Tuning a Minibinder Against an Xre-like Antitoxin Protein

The target is an antitoxin Xre-like helix-turn-helix domain-containing protein from Alphaproteobacteria, represented by this sequence: MAGTAAKAYARIAAAWRLRNEEAAGLIDVSPRTWARMKAGNWSGRLSKDQLLRISGVTGLYKALHLYFSDPLADEWVGLANAGQSFGGQTPKDVMIGSGLPAILQTRDYVDALRGGV

The starting design is a 94-residue minibinder: MSLLARFIRYLKAVVKALADAADDGDDDEEARFWVRVLRWLAFFLELVKEESDEDEDEEIIEDFMDTVEDTILDDMPPSFRRALRRLFRYFRSQ

A model of the two together, with the target as the first chain:
Amino acid sequence: MAGTAAKAYARIAAAWRLRNEEAAGLIDVSPRTWARMKAGNWSGRLSKDQLLRISGVTGLYKALHLYFSDPLADEWVGLANAGQSFGGQTPKDVMIGSGLPAILQTRDYVDALRGGV
Amino acid sequence: MSLLARFIRYLKAVVKALADAADDGDDDEEARFWVRVLRWLAFFLELVKEESDEDEDEEIIEDFMDTVEDTILDDMPPSFRRALRRLFRYFRSQ
């Protein structure tokens, strides 16, 4: 159900040490909706954009654990990055601020480090 | 193997077949995008399975199928829509 799906996303958010506001913003839900999702009390629908954000975040999580060792695999999104896509911001802040396109670009960036194109 | 594990396995098999069919030519960018999305959703279901009891499996699978149908299925190429509808029909008949 949606509650169990929210628990799986919460596992990623917790691994990345996202604050509740950050976790909510990353998938474009209000903090109140995010609290309901975590508690298993949410019966709403995801939009296409929200589902694609969860998909992309999950892909990024998987890629980080294939490319980096612990603890960097979970810390990376919170580290300031001088790369052109991030401009000294953290990848999490860029993804929260610019939404799905940034999530997909960040995942592509990490996939390219593993040898993906 | 649990029902959810079986669903994930079949979903991955369908996505692999779609990926293999999309391997021709430079103009298959849309197909490659949806293959990546579906692979990541299959991995997301593996995480969901780790957080759930087996007695939740039917509800999880039905919610996933409904969500895909409601949000992204109609935006996929015809071959993706046909393959996924066939998969979903199979699991709804169980």
């Amino acid at each position: 159900m949606a509650g169990t799906a929210a628990k799986a996303y919460a596992r990623i958010a917790a691994a990345w040490r996202l604050r509740n506001e950050e976790a909510a913003g990353l998938i474009d839900v209000s903090p109140r909706t995010w609290a309901r999702m975590k508690a298993g009390n949410w019966s709403g629908r995801l939009s296409k954009d929200q589902l694609l954000r969860i998909s992309g975040v999950t892909g990024l999580y998987k890629a980080l654990h294939l490319y980096f060792s612990d603890p960097l695999a979970d810390e990376w999104v919170g580290l300031a990055n001088a790369g052109q896509s991030f401009g000294g911001q953290t990848p999490k802040d860029v993804m929260i601020g610019s939404g799905l396109p940034a999530i997909l670009q960040t995942r592509d960036y990490v996939d390219a480090l593993r040898g993906g194109v | 193997m649990s029902l959810l594990a079986r669903f994930i396995r079949y979903l991955k098999a369908v996505v692999k077949a779609l990926a293999d069919a999309a391997d021709d030519g430079d103009d298959d960018e849309e197909a490659r995008f949806w293959v990546r999305v579906l692979r990541w959703l299959a991995f997301f279901l593996e995480l969901v399975k780790e957080e759930s009891d087996e007695d939740e499996d039917e509800e999880i699978i039905e919610d996933f199928m409904d969500t895909v149908e409601d949000t992204i299925l109609d935006d996929m190429p015809p071959s993706f829509r046909r393959a996924l509808r066939r998969l979903f029909r199979y699991f709804r008949s169980q």

The site is mostly helical. The binder's second helix lies across target residues A8, I12, L52, S55 and T58, with the target's R11 and R107 at the edges. Its third helix meets the target's N-terminus, K48 and L51. All structures and outcomes here are computed rather than measured, with each effect judged by comparing predicted interfaces. Each step alters the working design, meaning the best binder so far.

Problem 1. Binder D63 rests against target M1 and hydrogen-bonds to the backbone of target A2. What does D63→S do?

Solution. Predicted affinity falls. Serine still touches target M1 but loses the hydrogen bond, perhaps because it is too short to reach.

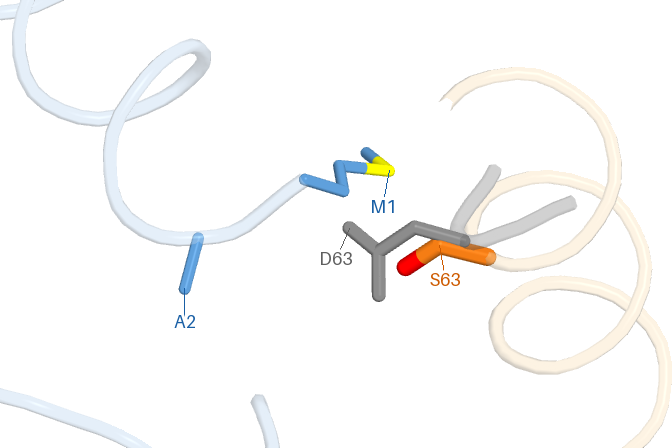
D63→S beside target M1 and A2, with the old side chain gray, the new one orange and target residues blue. Throughout, dashed lines are the polar contacts of just the one model drawn; the description keeps to bonds found in a majority of the models.

Problem 2. Binder L47 contacts target I12, and binder E50 forms a salt bridge with target R11. How do L47→G and E50→Q fare together?

Solution. The pair is predicted to be very damaging, and the binder can no longer be placed reliably. Glycine removes a hydrophobic side chain and tends to loosen helices, while glutamine removes a charge. Either could be responsible.

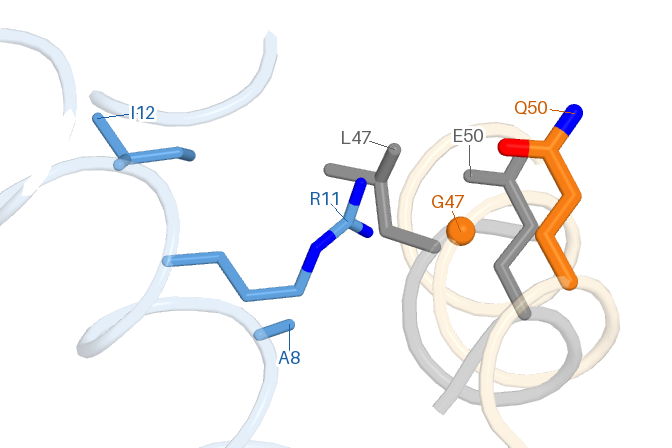
L47→G and E50→Q with target A8, R11 and I12.

Problem 3. Binder T71 leans on target K48. What follows from T71→L?

Solution. This is expected to be a weaker binder. Leucine trades target K48 for L46, S47 and L51, while binder V48 loses target A8. The bulkier side chain may shift how the binder sits.

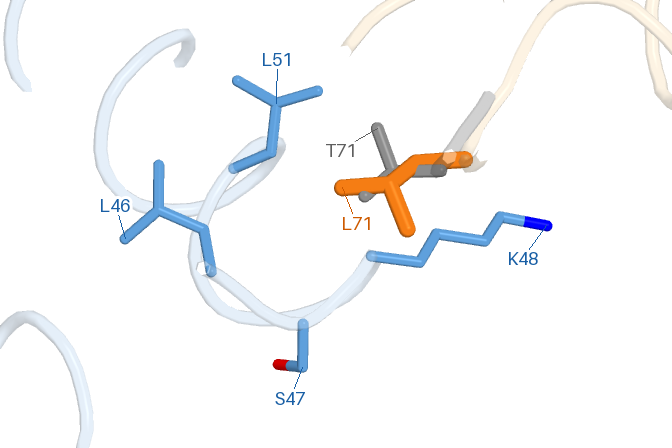
T71→L with target L46, S47, K48 and L51.

Problem 4. Binder F33 grazes target L52 and L104, and binder R36 lies near the similarly charged target R107. Binder V37 contacts target L52 and makes a backbone hydrogen bond to target S55. What happens with F33→W, R36→Y and V37→A?

Solution. Predicted affinity falls sharply. Tryptophan settles against target L52 and L104, tyrosine only brushes R107, and alanine keeps the hydrogen bond but gives up L52. Contacts shift elsewhere too, so the set may disturb the overall fit, with no single change identifiable as the cause.

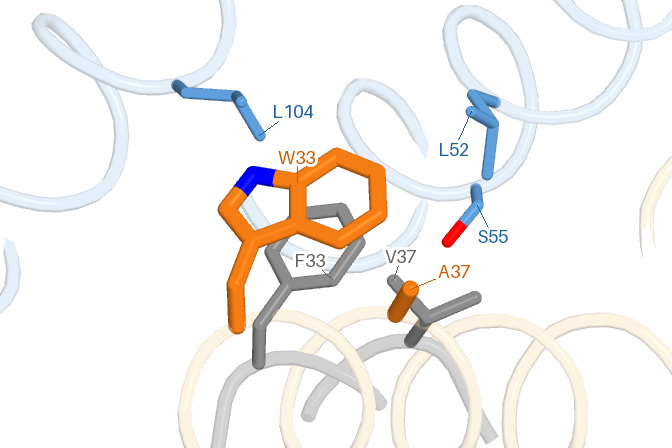
V37→A and F33→W with target L52, S55 and L104.

Problem 5. Binder W34 makes only glancing contact with target K48 and L52. What is the effect of W34→Q?

Solution. The change is predicted to be severely damaging, leaving no dependable bound arrangement. Such light contacts do not explain this. Tryptophan may instead support the binder's own fold.

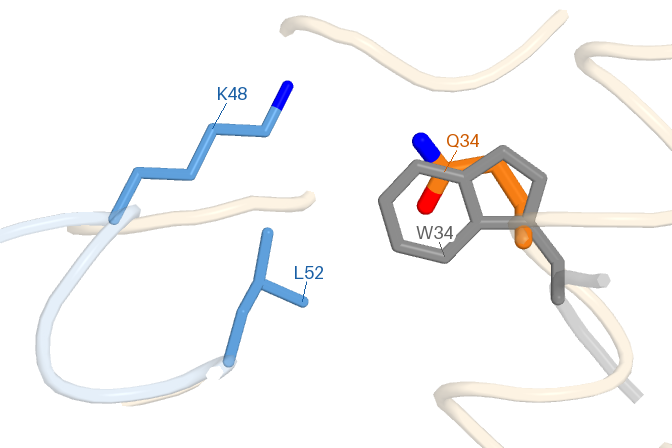
W34→Q near target K48 and L52.

Problem 6. Binder D70 pairs with the charge of target R45, and binder I72 sits against target K48 and L51. What do D70→P and I72→V bring?

Solution. A much weaker binder is expected. The salt bridge disappears, and valine retains only target L51. Proline may also distort the third helix, although this step cannot separate these effects.

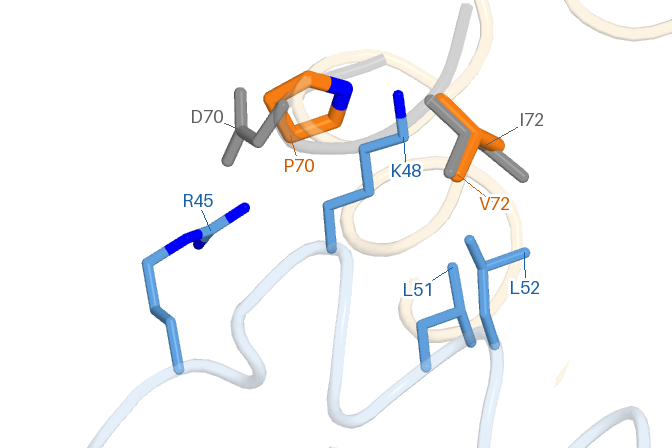
I72→V and D70→P with target R45, K48 and L51.

Problem 7. Binder F44 nestles among target A5, A8, Y9, I54 and T58. Binder F64 has no consistent target contact, and binder D70 pairs with target R45. How does the design respond to F44→I, F64→L and D70→N?

Solution. Predicted affinity rises, and all three changes enter the working design. Isoleucine meets target T4, A8 and T58, leucine grazes T4, and asparagine drops the salt bridge. Binder L47 and D63 gain hydrogen bonds to target R11 and T4 respectively, though some contacts with target S55 go. A smaller hydrophobe at position 44 may let the helices seat better, but the credit belongs to the set.

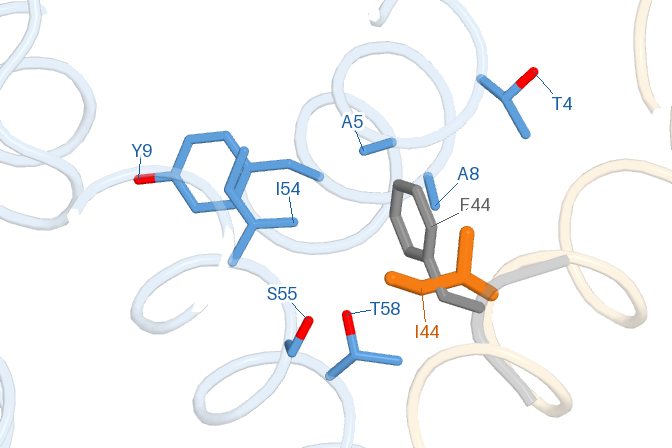
F44→I among target T4, A5, A8, Y9, I54 and T58.

Problem 8. Binder I44 now contacts target T4, A8 and T58, binder I60 skims target T4, and binder D75 forms a salt bridge with target K48. What about I44→Y, I60→A and D75→N?

Solution. Predicted affinity falls steeply, and the binder's placement becomes uncertain. Tyrosine may be too large and polar for this spot, while the other changes remove hydrophobic bulk and a charge pair.

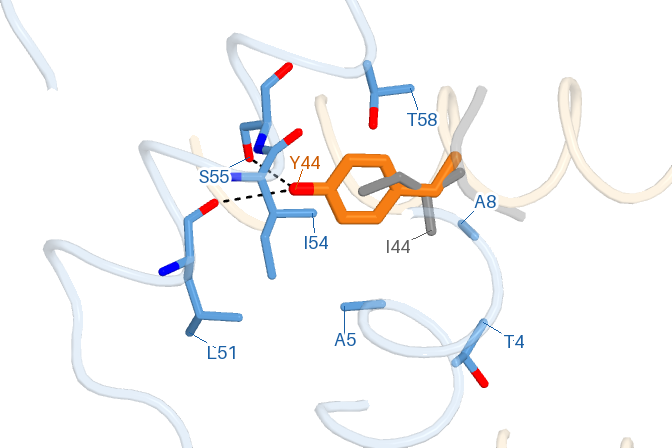
I44→Y among target T4, A8, I54 and T58.

Problem 9. Binder R36, E50 and D75 form salt bridges with target D108, R11 and K48, respectively. Where do R36→H, E50→F and D75→K lead?

Solution. Together they are predicted to be highly damaging, and no convincing complex emerges. Lost charge complementarity is a likely reason, including a lysine now set beside the positive target K48.

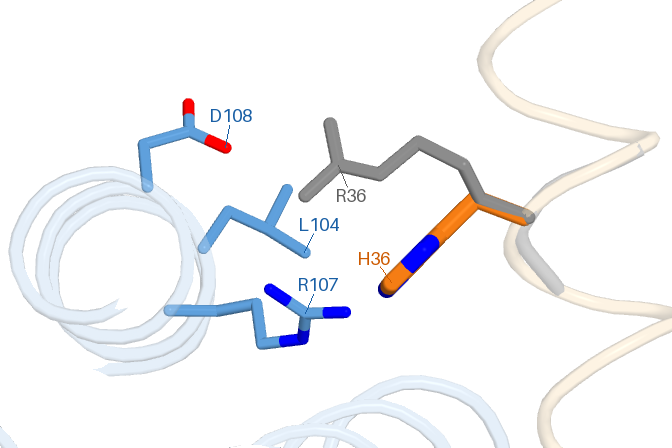
R36→H laid onto the earlier design's pose, with target L104, R107 and D108.

Problem 10. Binder V37 touches target L52, while binder E50 pairs with target R11. What comes of V37→L and E50→P?

Solution. The variant is expected to be a far weaker binder, with no trustworthy position on the target. Proline removes the charge and probably disrupts the second helix. Leucine's own effect remains unknown.

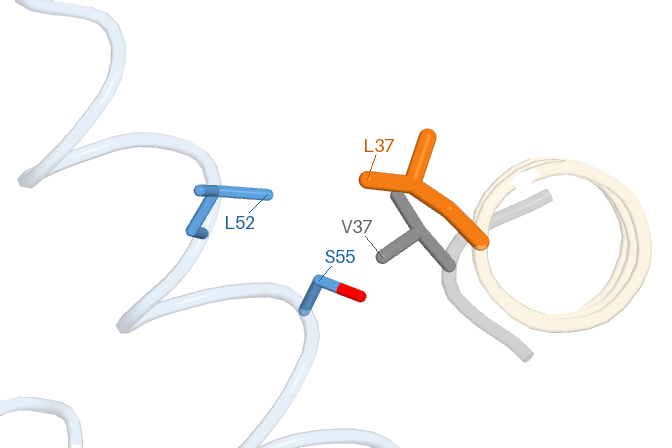
V37→L beside target L52 and S55.

Problem 11. Binder I60 just reaches target T4. How does I60→K turn out?

Solution. There is a large fall in predicted affinity. The lysine lands near target K7, suggesting repulsion between positive charges. Losing isoleucine may also weaken the binder's internal packing.

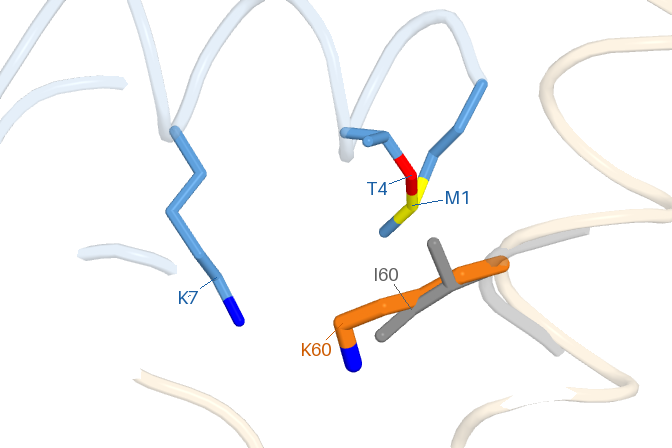
I60→K with target M1, T4 and K7.

Problem 12. Binder W34 brushes target K48 and L52, binder I44 meets target T4, A8 and T58, and binder D75 pairs with target K48. What do W34→L, I44→Y and D75→N do?

Solution. They are predicted to be very damaging, and the bound geometry is unresolved. Two of the changes recur from step 8 and position 34 is sensitive in step 5, so several causes are plausible.

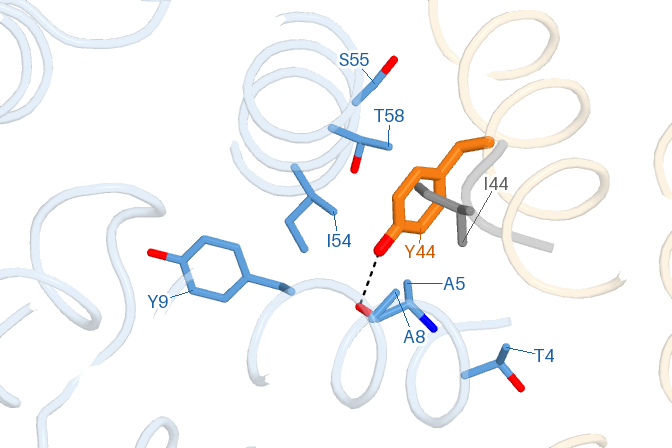
I44→Y with target T4, A8, Y9 and T58.

Problem 13. Binder E56 and I60 lightly touch target K7 and T4, respectively, and binder D75 pairs with target K48. What results from E56→D, I60→T and D75→L?

Solution. Predicted affinity falls a long way, and no reliable docking remains. The lost salt bridge or the more polar residue at position 60 could each contribute.

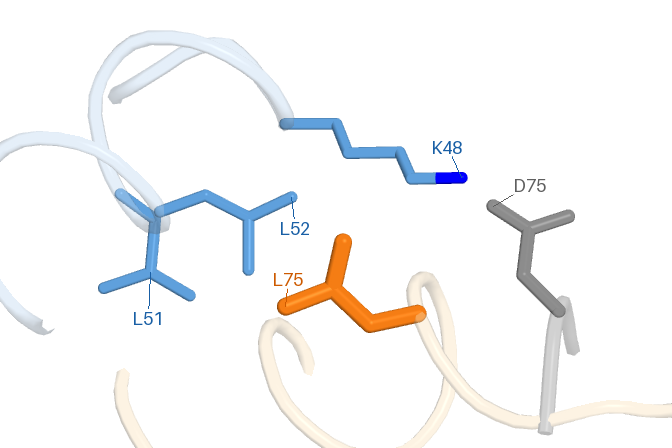
D75→L laid onto the earlier design's pose, with target K48, L51 and L52.

Problem 14. Binder I44 lies against target T4, A8 and T58, and binder D75 offsets the charge of target K48. How do I44→S and D75→T compare?

Solution. A much weaker binder is expected. Serine hydrogen-bonds to target T58, and threonine touches target K48 without a salt bridge. The new polar contact apparently cannot make up for the hydrophobic packing and charge pairing given up together.

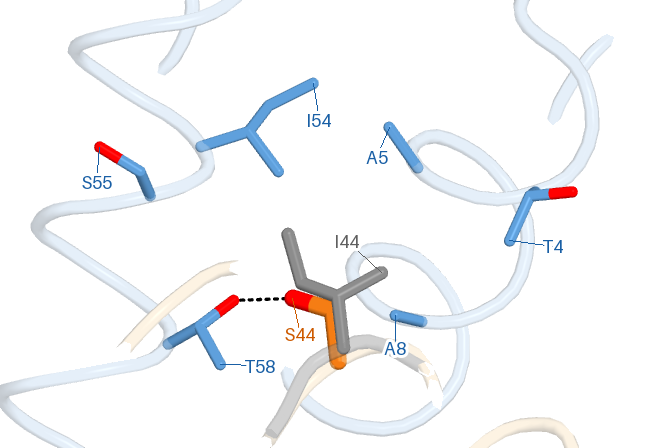
I44→S among target T4, A8 and T58.

Problem 15. Binder L41 hardly reaches target L51 and S55, and binder V68 has no lasting target contact. What happens with L41→F and V68→I?

Solution. The pair is predicted to be advantageous and joins the working design. Phenylalanine presses against target L51, and binder T71 gains contact with target K48 and L51. The ring may fill spare room, while isoleucine, still without a target partner, could help from within the binder.

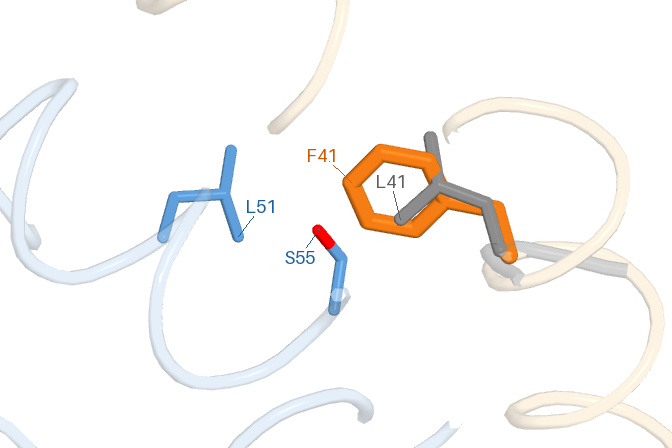
L41→F beside target L51 and S55.

Problem 16. Binder D63 now touches target M1 and A2 and hydrogen-bonds to the target's G3 and T4 backbone and T4 side chain. What does D63→I do?

Solution. Predicted affinity falls heavily, and the binder finds no well-defined seat. Isoleucine's side chain cannot form hydrogen bonds, which probably leaves polar groups at the target's N-terminus without a partner.

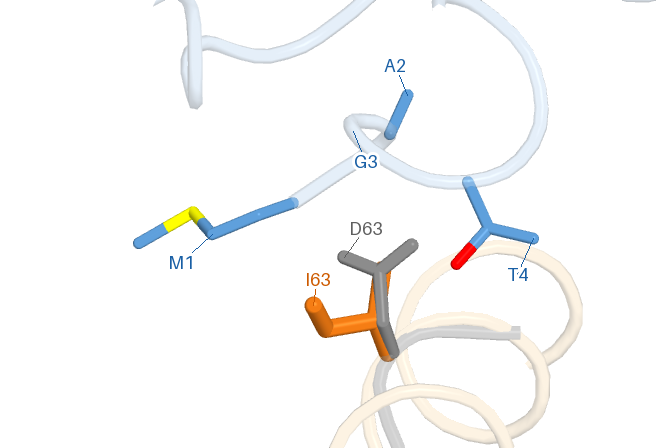
D63→I laid onto the earlier design's pose, with target M1, A2, G3 and T4.

Problem 17. Binder W40 spreads across target S55, G56, G59, L104 and R107. What is the effect of W40→D?

Solution. This is expected to be a stronger binder, and it becomes the working design. Aspartate hydrogen-bonds to target S55 and forms a salt bridge with target R107. Binder R36 also settles against that arginine and gains a salt bridge to target D111. A negative charge near both arginines may ease their repulsion, creating a polar network that suits this patch better than a broad ring.

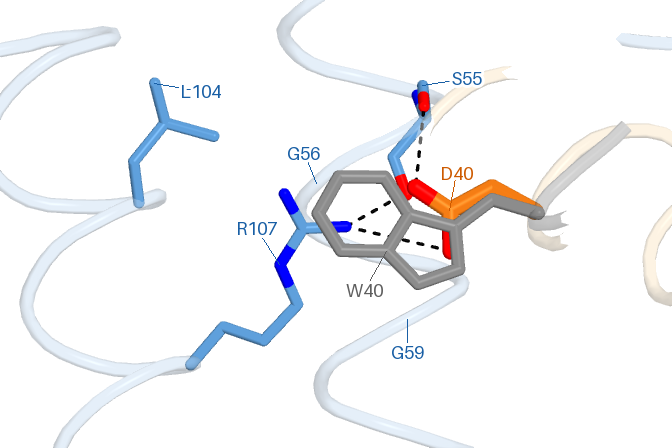
W40→D with target S55, G56, G59, L104 and R107.

Problem 18. Binder R36 lies against target R107 and pairs with target D108 and D111. Binder L45 grazes target T4, and binder E51 pairs with target R11. What follows from R36→D, L45→S and E51→T?

Solution. The set is predicted to be tolerated, with no clear gain, so it is not kept. Aspartate contacts target R107 and makes a backbone hydrogen bond to it, serine has no regular target contact, and threonine only skims target R11. Relief of repulsion at position 36 may offset the lost salt bridges.

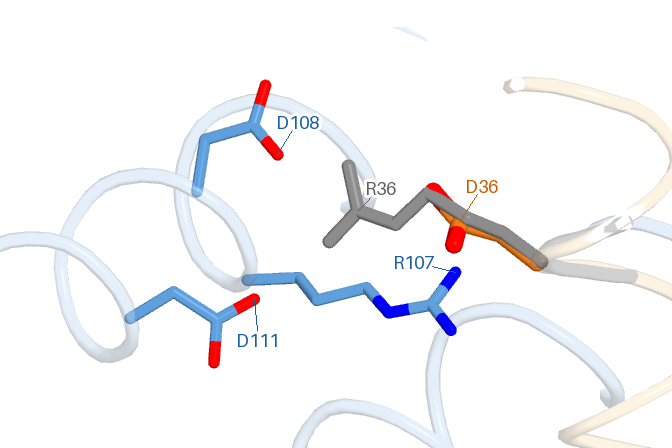
R36→D with target R107, D108 and D111.

Problem 19. Binder R32 has no persistent target contact, while binder D63 touches target M1 and A2 and hydrogen-bonds to target G3 and T4. How do R32→Q and D63→R fare?

Solution. Predicted affinity is essentially unchanged, and the working design stays as it is. Glutamine remains clear of the target, while arginine touches target M1 and hydrogen-bonds to its backbone. Position 63 may therefore need a polar group that reaches the backbone more than a particular charge, though the glutamine could be compensating.

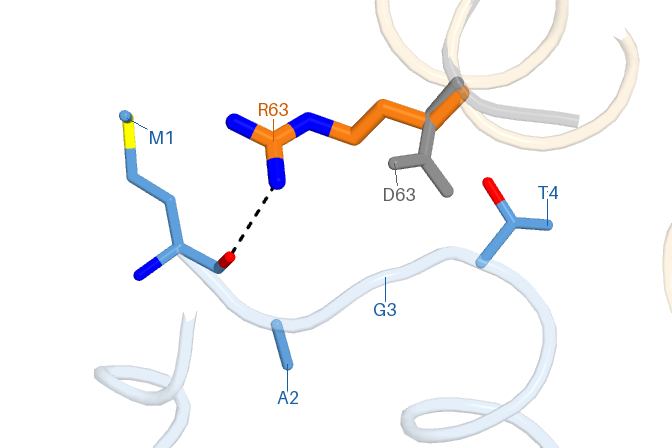
D63→R beside target M1, A2, G3 and T4.

The best design overall carries W40→D, L41→F, F44→I, F64→L, V68→I and D70→N. Its interface is modelled with confidence, and its predicted affinity is far above that of the start. Its sequence is: MSLLARFIRYLKAVVKALADAADDGDDDEEARFWVRVLRDFAFILELVKEESDEDEDEEIIEDLMDTIENTILDDMPPSFRRALRRLFRYFRSQ

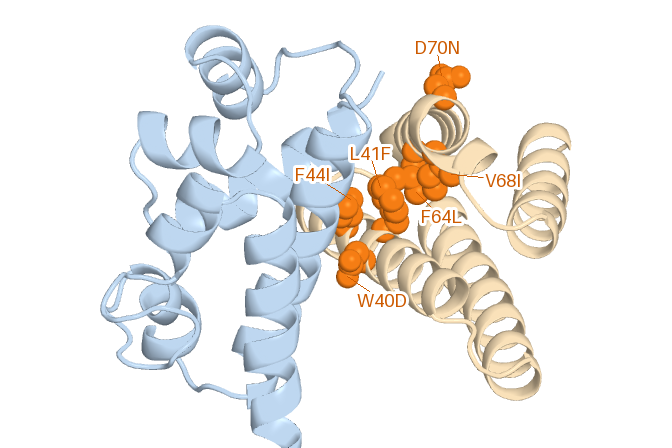
The whole final complex, with the target pale blue, the binder pale orange and side chains that differ from the start as orange spheres.

Against this target, the predictions favor a hydrophobic center with well-fitted side chains. Binder I44, L47 and V48 cover the area around target A8, binder F43 lies on target T58, Y61 and K62, and binder V37, F41, T71 and I72 cover target L51 and L52. The evidence for binder I44 and F41 comes only from combined changes.

Around that center, they favor polar partners, most clearly aspartate at binder position 40, facing target S55 and R107. They also favor a side chain at position 63 that can hydrogen-bond to the target's N-terminal backbone. Acids at binder positions 50 and 75 appear to suit target R11 and K48, although neither is tested alone, whereas the salt bridges of binder R36, E51 and D70 can be given up in some combinations.

The predictions argue against replacing binder W34 or I60 with polar residues despite their light contacts, and against leucine at 71 or serine or isoleucine at 63. Less directly, they disfavor tyrosine or serine at 44 and proline or glycine within the binding helices.